# An antibody Fv against an archaeal Nudix hydrolase domain-containing protein

Target, the Nudix hydrolase domain-containing protein: MKFEVIVRAIVHDGKGNLLIGRKDPKTPHPLQGRWHFIGGRLEYEEDPWSAVMREVEEEVGIKVTPLRIIDAYPEFLVWPKESGVPSEYTLHLIFECLAEEAGPLKPADDVVEARWVDISELNQYLDEKESLLRSLRLQDFLRELAR

Starting Fv, numbered sequentially along each chain: VH: EVQLQQSGPELVQPGASVKISCKTSGYGSRLSYMHWVKQSHGKSLEWIGGIDGSYGYASYKQSFKDKATLTVDKSSSTAYMELNSLTSEDSAVYYCATRRQVYWGQGTLVTVSA VL: DILLTQSPAILSVSPGERVSFSCRASQSIDNRLHWFQQRINGSPRLLIEYATDLMSGIPSRFSGSGSGTDFTLTINSVESEDIADYYCQQSKSRPYTFGSGTKLEIK

Predicted structure:
């Protein structure tokens, strides 16, 4: 039995805005049709810091500097049956990432929309399906960033 | 630079199946997402579907759901498209393209003969 | 499905002329409109993504404009190597769709 590792990016601009994406409602995914923090699978022998930079650029087209790991958050990730992806125990490595430049977002493929949102309005977009919000260390980080 | 190498031309009989490969290579390359596109002779481009290279989940244009099957082999960085129950209307050039369609394969000509 | 209507079907111009290619979407696609060039016997080549963003390696004589439903690709001084078919494509909603193309001819 193996853990799957997913890098997750808490991308901010240093000005109180966070980057979120929305998963294509036509794609069977645990976050199908929902807003979420950017992320993706860590590949075999891949450096996690490089992986989080890669995922952000691939999914939304911007470059970021990963600053630190906020938390390592485990969960059993349940995939929709029609996806054909087996549900598996998953470790989320949650990174703080700083956007290097404000440029147009380029949501790609199964990310149908990407948006900079004011951290004070985050709860209008994210809900309990974004399991990362259960991380106490992420909650602390978000409160500090909001000050 | 990322390169996509597709398998060679296919001449097949009606009712047969064909499996087209698309191998990614080049410095820093990985199979992250692959689009498949059909172009009939003298016609525009038609999106068939796409597949996530990490998890292997595929999505299809409705008209291709019963015609095409997309798969990936991560160990060889190769994506595949199988076309079944071929008819003359399936004769076309088929392309693979990376995420955001930045890089394209050279195309695979499929000819369905009588 | 979102229909993309390209016009005209054929543009015939002299070298050095400015040309514009039109693409109209059947509903708003925000800026999710991309332009491709396809030379004879060649694969499609991405010129401009997200309506206005010129891809690396594409000559600066190419530019894109528009948002919503009306989009334009412009070549400000056509060169002989620009002989090709040009396609627009939307990625706002699946299935992704392409326009029927505009053929550029040089007199």
């Amino acid at each position: 039995m193996k853990f799957e590792v997913i890098v997750r990016a808490i991308v901010h601009d240093g000005k109180g805005n966070l980057l979120i994406g929305r998963k294509d409602p036509k794609t069977p995914h645990p976050l199908q049709g929902r807003w979420h923090f950017i992320g993706g699978r860590l590949e075999y022998e891949e450096d996690p810091w490089s992986a989080v930079m890669r995922e952000v650029e691939e999914e939304v087209g911007i470059k970021v500097t990963p600053l630190r790991i906020i938390d390592a958050y485990p969960e059993f990730l349940v995939w929709p049956k029609e996806s054909g992806v087996p549900s598996e125990y998953t470790l989320h490595l949650i990174f703080e990432c700083l956007a290097e430049e404000a440029g147009p977002l380029k949501p790609a493929d199964d990310v149908v929309e990407a948006r900079w949102v004011d951290i004070s309005e985050l709860n209008q977009y994210l809900d309990e399906k974004e399991s990362l919000l259960r991380s106490l260390r992420l909650q602390d980080f978000l409160r500090e960033l909001a000050r | 630079e990322v390169q996509l190498q597709q398998s060679g031309p296919e001449l097949v009989q009606p009712g047969a199946s064909v499996k087209i490969s698309c191998k990614t290579s080049g410095y820093g390359s990985r199979l992250s997402y692959m689009h498949w596109v059909k172009q009939s002779h003298g016609k525009s481009l038609e999106w068939i579907g796409g597949i996530d290279g990490s998890y292997g989940y595929a999505s299809y244009k409705q008209s291709f759901k019963d015609k095409a099957t997309l798969t990936v082999d991560k160990s060889s960085s190769t994506a595949y498209m199988e076309l079944n129950s071929l008819t003359s209307e399936d004769s076309a050039v088929y392309y693979c393209a990376t995420r955001r369609q930045v890089y394209w394969g050279q195309g695979t000509l499929v000819t369905v003969s009588a | 499905d979102i229909l993309l209507t390209q016009s005209p079907a054929i543009l015939s111009v002299s070298p050095g002329e400015r040309v514009s290619f039109s693409c109209r979407a059947s509903q708003s696609i925000d800026n999710r409109l991309h332009w491709f060039q396809q030379r004879i016997n060649g694969s499609p080549r991405l010129l401009i993504e997200y309506a206005t963003d010129l891809m690396s390696g594409i000559p600066s004589r190419f530019s894109g404009s528009g948002s919503g439903t009306d989009f334009t690709l412009t070549i400000n001084s056509v060169e002989s190597e620009d002989i090709a078919d040009y396609y627009c494509q939307q990625s706002k909603s699946r299935p992704y769709t392409f326009g029927s193309g505009t053929k550029l001819e040089i007199k």

Every structure and outcome described here comes from computational prediction rather than measurement.

## VL CDR3 and CDR2

Where VL Y96R is made, the starting Fv's predicted affinity slips. The tyrosine, in CDR3, hydrogen-bonds to the backbone of D109 in a target loop. With arginine there, the complex cannot be modeled reliably, so the new contacts are unknown. A positive charge near an aspartate may look attractive, but the tyrosine's partner is the backbone, and a rigid ring probably positions that bond better than a long, flexible side chain does. The tyrosine stays.

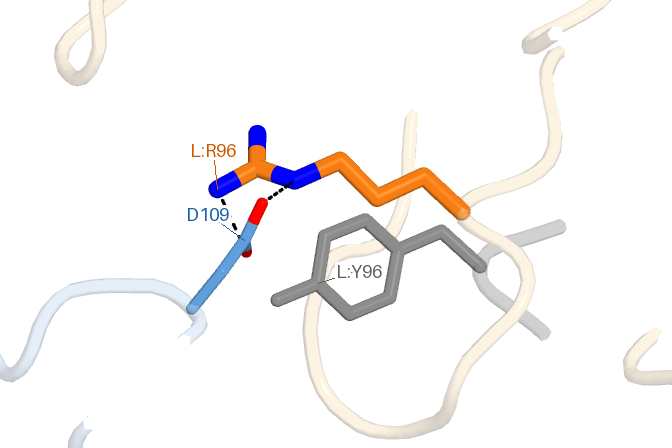
VL Y96R beside target D109, with the old side chain in gray, the new one in orange and target residues in blue. Throughout, dashed lines are the polar contacts of just the one model drawn; the text goes by what most predictions agree on, which may be fewer bonds.

With VL Y50R, the binder appears in the model to bind the target less tightly. This CDR2 tyrosine packs against target K106 and hydrogen-bonds to the backbone of K106 and P107. The mutant has no dependable binding geometry. Arginine would remove the ring and bring a positive charge close to the lysine, and either could explain the decline. The starting sequence remains the best design so far.

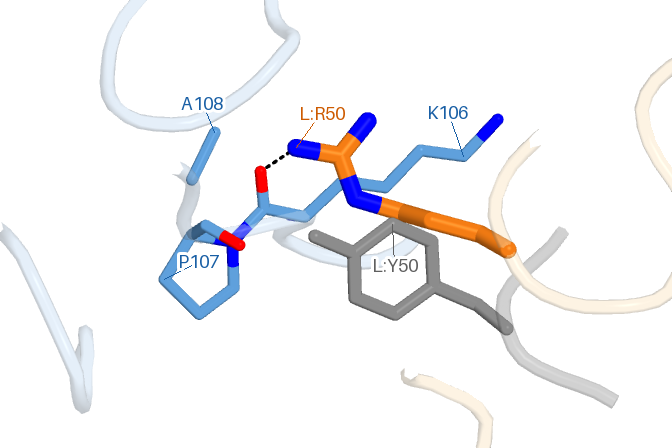
VL Y50R with target K106, P107 and A108.

## VH CDR2

Here's my read on VH S54H: probably a loss in predicted affinity. The serine rests against R41 on a target strand, bonds to it through its own backbone, and also hydrogen-bonds to target E43. The histidine mutant cannot be placed on the target with confidence. Its ring may be too bulky for a spot that suits a small hydroxyl, and the substitution is dropped.

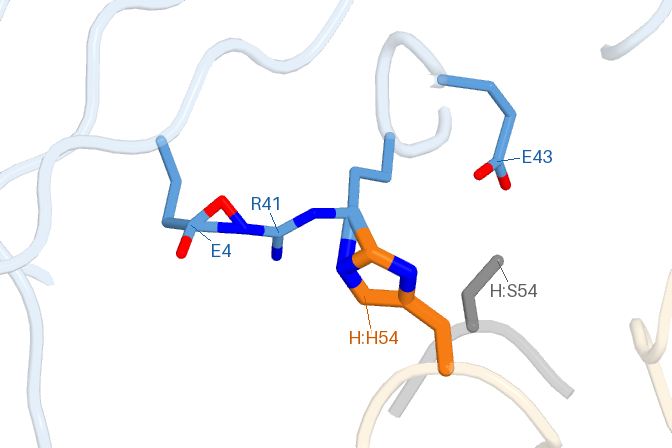
VH S54H with target E4, R41 and E43.

The VH Y57V variant is predicted to bind the target far better. The tyrosine packs against target T27, P28 and S83, whereas valine only brushes those residues, along with W79 and V85. Other parts of the interface draw closer: VH Y33 now packs against target D110, VL R32 packs against target P107, and VL R94 forms a salt bridge with D110, although VH R99 loses its hydrogen bond to the backbone of target E58. The smaller side chain may let the whole Fv settle more snugly, which would explain a gain despite less contact at the substituted position. This mutant becomes the best design so far.

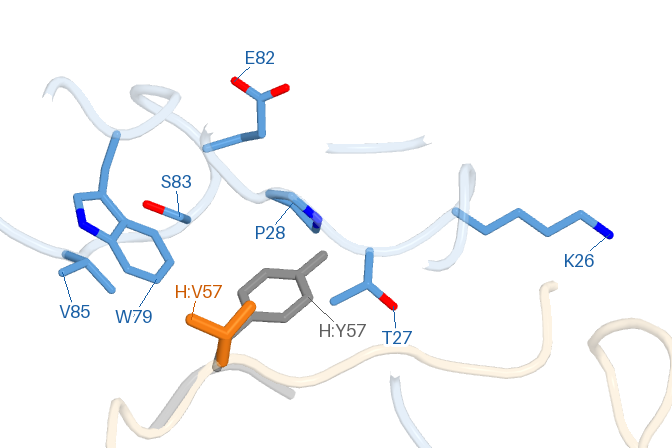
VH Y57V with surrounding target residues, including T27, P28, W79, S83 and V85.

## The CDR3 loops

Here's what VH V102R does to this binder: it raises predicted affinity. The valine has no consistent contact with the target, and the arginine only grazes E57 on a target helix. The clearer change is at nearby VH R100, which gains hydrogen bonds to the backbone of target E58 and K106 and packs against K106. The benefit may therefore be indirect, through a better-placed CDR3, perhaps helped by extra positive charge near an acidic surface. The best design so far now carries VH Y57V+V102R.

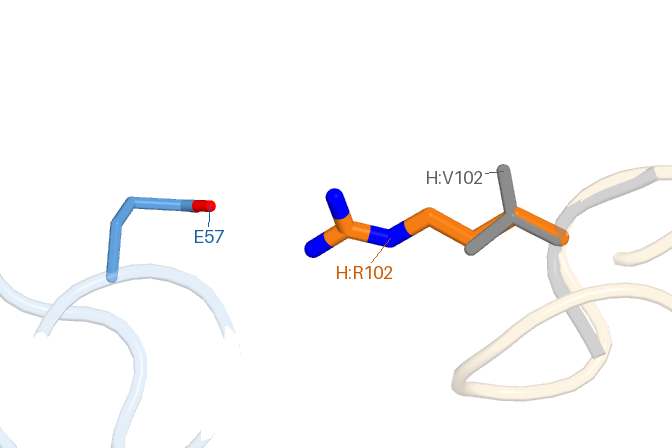
VH V102R beside target E57.

The modeled complex suggests that VL K92R, versus the best design so far, greatly loosens binding to the target. The lysine makes only glancing contact with target V112, yet the arginine mutant yields no trustworthy arrangement of the complex. The charge is unchanged, and the contacts do not explain so large a drop. The lysine is kept.

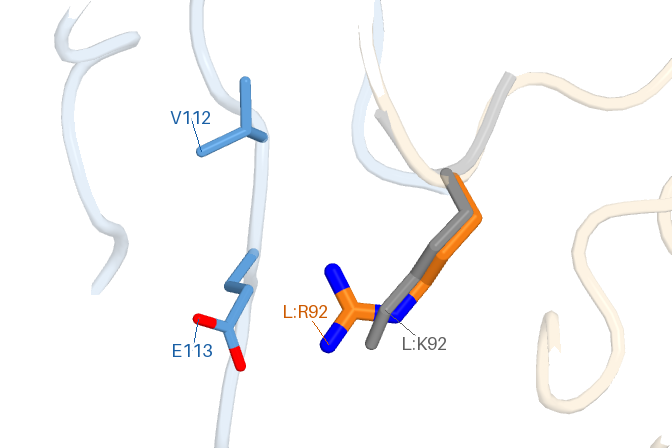
VL K92R with target V112 and E113.

Where VH R100V is made, the computed affinity falls. The arginine hydrogen-bonds to the backbone of target E57, E58 and K106, packs against K106 and A108, and bonds to D109 through its own backbone. Valine retains only a faint contact with D109, and a new hydrogen bond between VL S93 and target K26 does not make up the difference. Arginine's reach and hydrogen-bond donors seem well suited to spanning the target's helix and neighboring loop, which a short hydrophobic side chain cannot do. VH R100 stays.

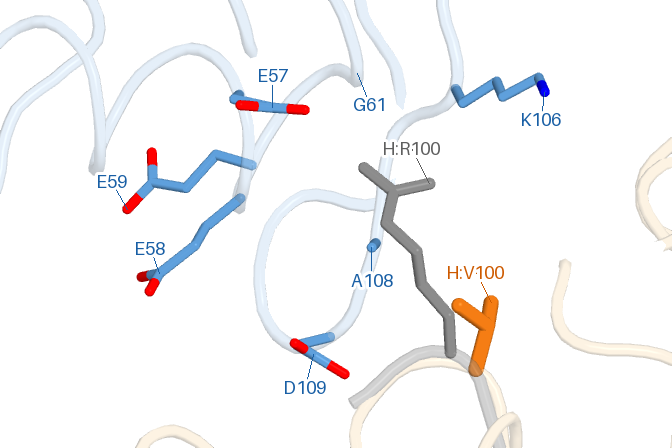
VH R100V with nearby target residues, including E57, E58, K106, A108 and D109.

With VL R94G, the binder is expected to bind the target about as tightly as before. The arginine packs against target D24, forms salt bridges with D24 and D110, and hydrogen-bonds to T27 and the backbone of D109. Glycine keeps only the hydrogen bond from its own backbone to target K26, while VH R99 gains salt bridges with target E58 and D109. Those gains may compensate, or the arginine's polar contacts may barely repay the cost of shedding water and immobilizing a long side chain. A well-connected residue is not necessarily an essential one. The best design so far is unchanged.

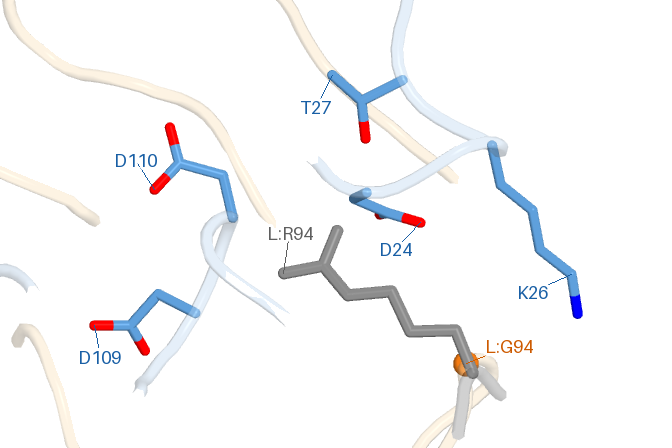
VL R94G with target D24, K26, T27, D109 and D110.

## VH CDR1 and VL CDR3

Here's my read on VH S32E: probably a large loss in predicted affinity. The CDR1 serine lies at the fringe of target E58. Glutamate reaches far enough to press against it, putting negative charge beside negative charge. VH R100 also stops packing against target K106, although VH R99 gains a salt bridge with target D109. Repulsion from the acidic helix is the likeliest explanation, and the serine is retained.

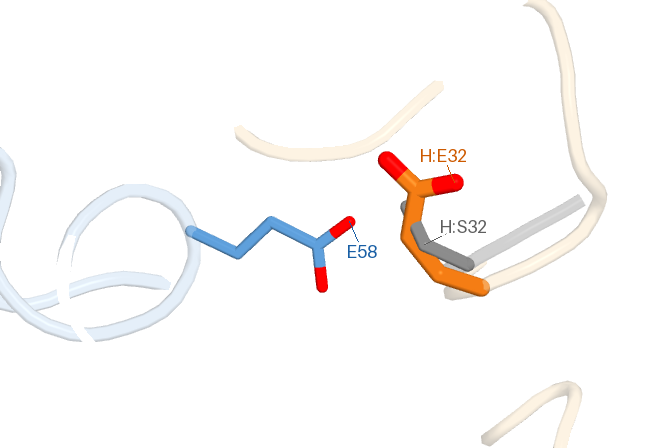
VH S32E beside target E58.

The VL R94F variant binds the target better in the prediction. Phenylalanine gives up the arginine's salt bridges with target D24 and D110, along with its hydrogen bonds, and instead packs against D24, D109 and D110. Elsewhere, VH S59 gains a hydrogen bond to target T27. Since glycine here made little difference, the charge seems dispensable, and the ring plausibly adds useful packing even among acidic neighbors. VL R94F joins VH Y57V+V102R in the best design so far.

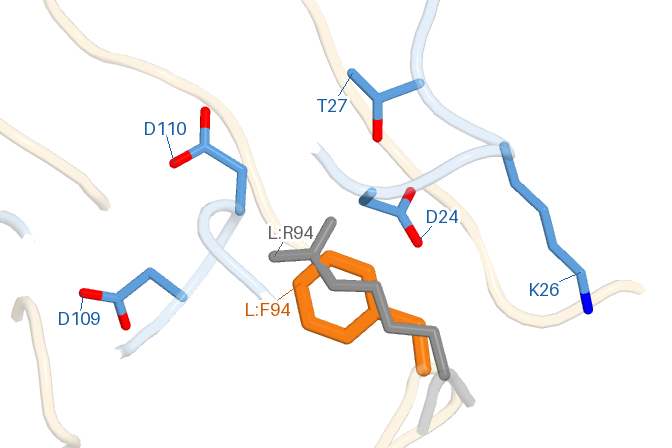
VL R94F with target D24, K26, T27, D109 and D110.

Here's what VL K92R does to this updated binder: it leaves predicted affinity essentially unchanged. In place of the lysine's light touch on target V112, the arginine forms a salt bridge with target E113, with no evident net benefit. The same substitution did far worse before VL R94F was present. The nearby phenylalanine may make it easier to accommodate, or the earlier result may reflect uncertainty in the modeling. The substitution is not carried forward.

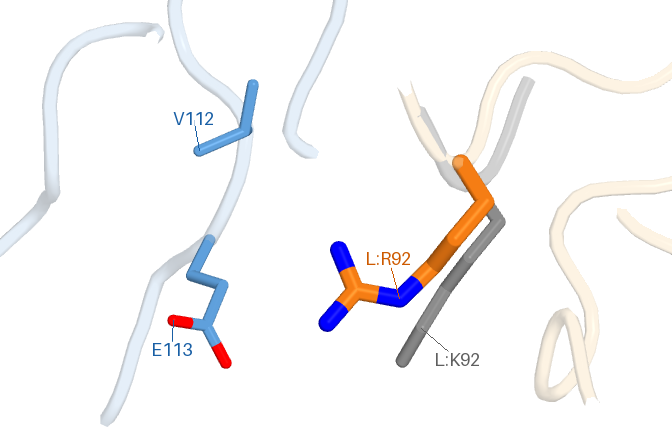
VL K92R with target V112 and E113, in the design carrying VL R94F.

The modeled complex suggests that VH R30Y sharply weakens binding relative to the best design so far. This CDR1 arginine forms salt bridges with target E43, E55 and E58, and packs against target R54 despite their shared charge. Tyrosine merely packs against E43. The effects spread: VH V57 now packs against target P28 and W79, and VH K74 is no longer close to target R41, but VH R99 approaches the like charge of target R54, and VH R100 loses its bond to the target E57 backbone and its packing on K106. The arginine probably anchors the Fv to this cluster of glutamates, and it is kept.

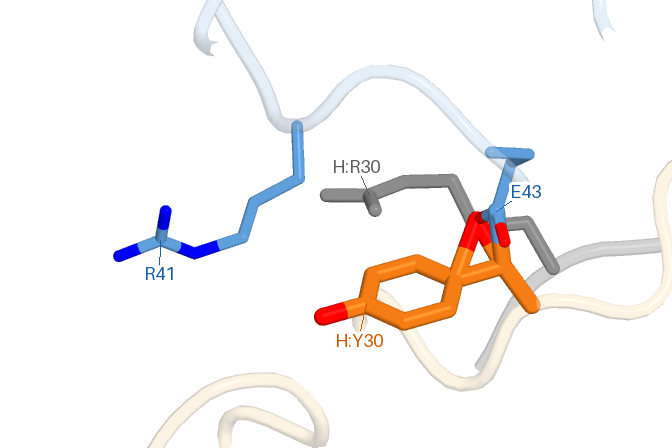
VH R30Y with target R41 and E43, the old binder overlaid on the new pose.

## The CDR2 loops

Where VH S54A is made, the modeled affinity declines. Alanine preserves the packing and backbone hydrogen bond with target R41, but has no hydroxyl to offer target E43. VH R30 also loses its salt bridge with target E55. Together with the histidine result, this suggests that the position needs both small size and a hydrogen-bond donor. The serine remains.

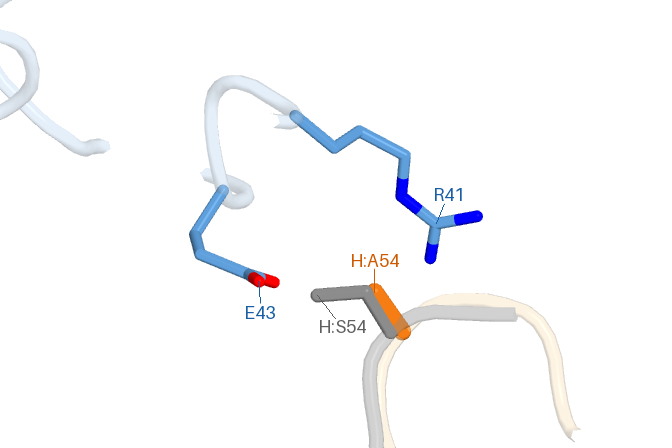
VH S54A with target R41 and E43.

With VL Y50R, now made in the design carrying VH Y57V+V102R and VL R94F, the binder is predicted to bind the target much less tightly. The tyrosine still packs against target K106 and bonds to the backbone of K106 and P107, and the arginine mutant again has no reliable placement. A decline in both backgrounds supports the inference that this lysine prefers an aromatic neighbor to another positive charge. The substitution is discarded.

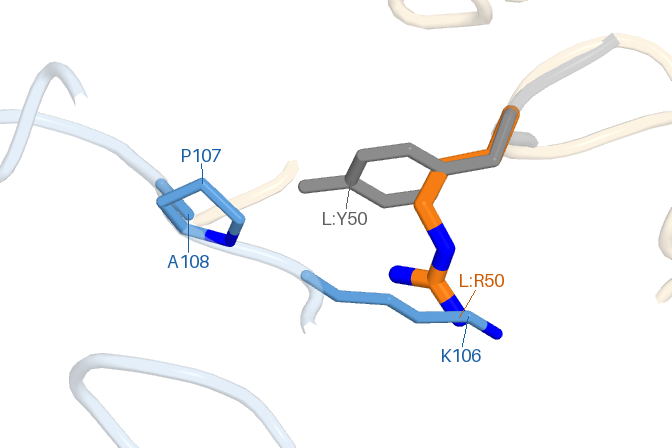
VL Y50R with target K106, P107 and A108, the mutant overlaid on the earlier design's pose.

## The interface as a whole

The best design overall combines VH Y57V+V102R with VL R94F. It is predicted to bind far better than the starting Fv, and its interface is modeled with confidence.

Its sequence: VH: EVQLQQSGPELVQPGASVKISCKTSGYGSRLSYMHWVKQSHGKSLEWIGGIDGSYGVASYKQSFKDKATLTVDKSSSTAYMELNSLTSEDSAVYYCATRRQRYWGQGTLVTVSA VL: DILLTQSPAILSVSPGERVSFSCRASQSIDNRLHWFQQRINGSPRLLIEYATDLMSGIPSRFSGSGSGTDFTLTINSVESEDIADYYCQQSKSFPYTFGSGTKLEIK

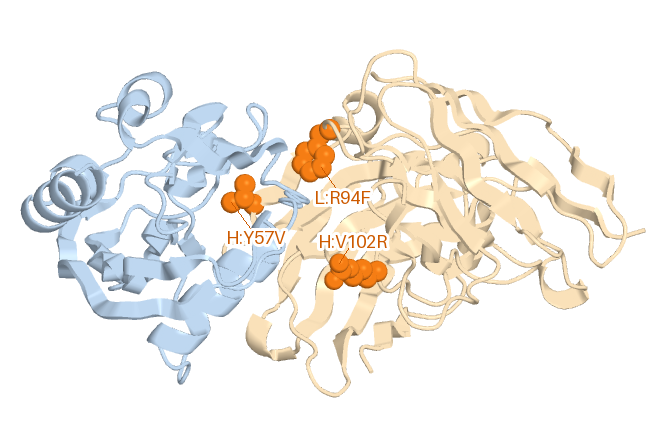
The final complex, with the target in pale blue, the binder in pale orange and the side chains that differ from the start as orange spheres.

The predictions favor positive charge facing the target's glutamates: arginine at VH 30 for E43, E55 and E58, arginine at VH 100 to bridge the helix and the K106 loop, and arginine at VH 102 near E57. They also favor tyrosines at VL 50 and VL 96 to bond with that loop's backbone. VH Y33, H35 and R99 engage target D109, and VL E49 and D53 pair with target K106, though these binder positions are not varied here.

Elsewhere, fit seems to matter most. The models prefer a small hydroxyl at VH 54, a compact valine at VH 57, and an aromatic ring at VL 94 against target D24, D109 and D110. They argue against negative charge at VH 32, arginine in place of the VL 50 or VL 96 tyrosine, and removing the arginine at VH 30 or VH 100, and they show no advantage in exchanging lysine for arginine at VL 92.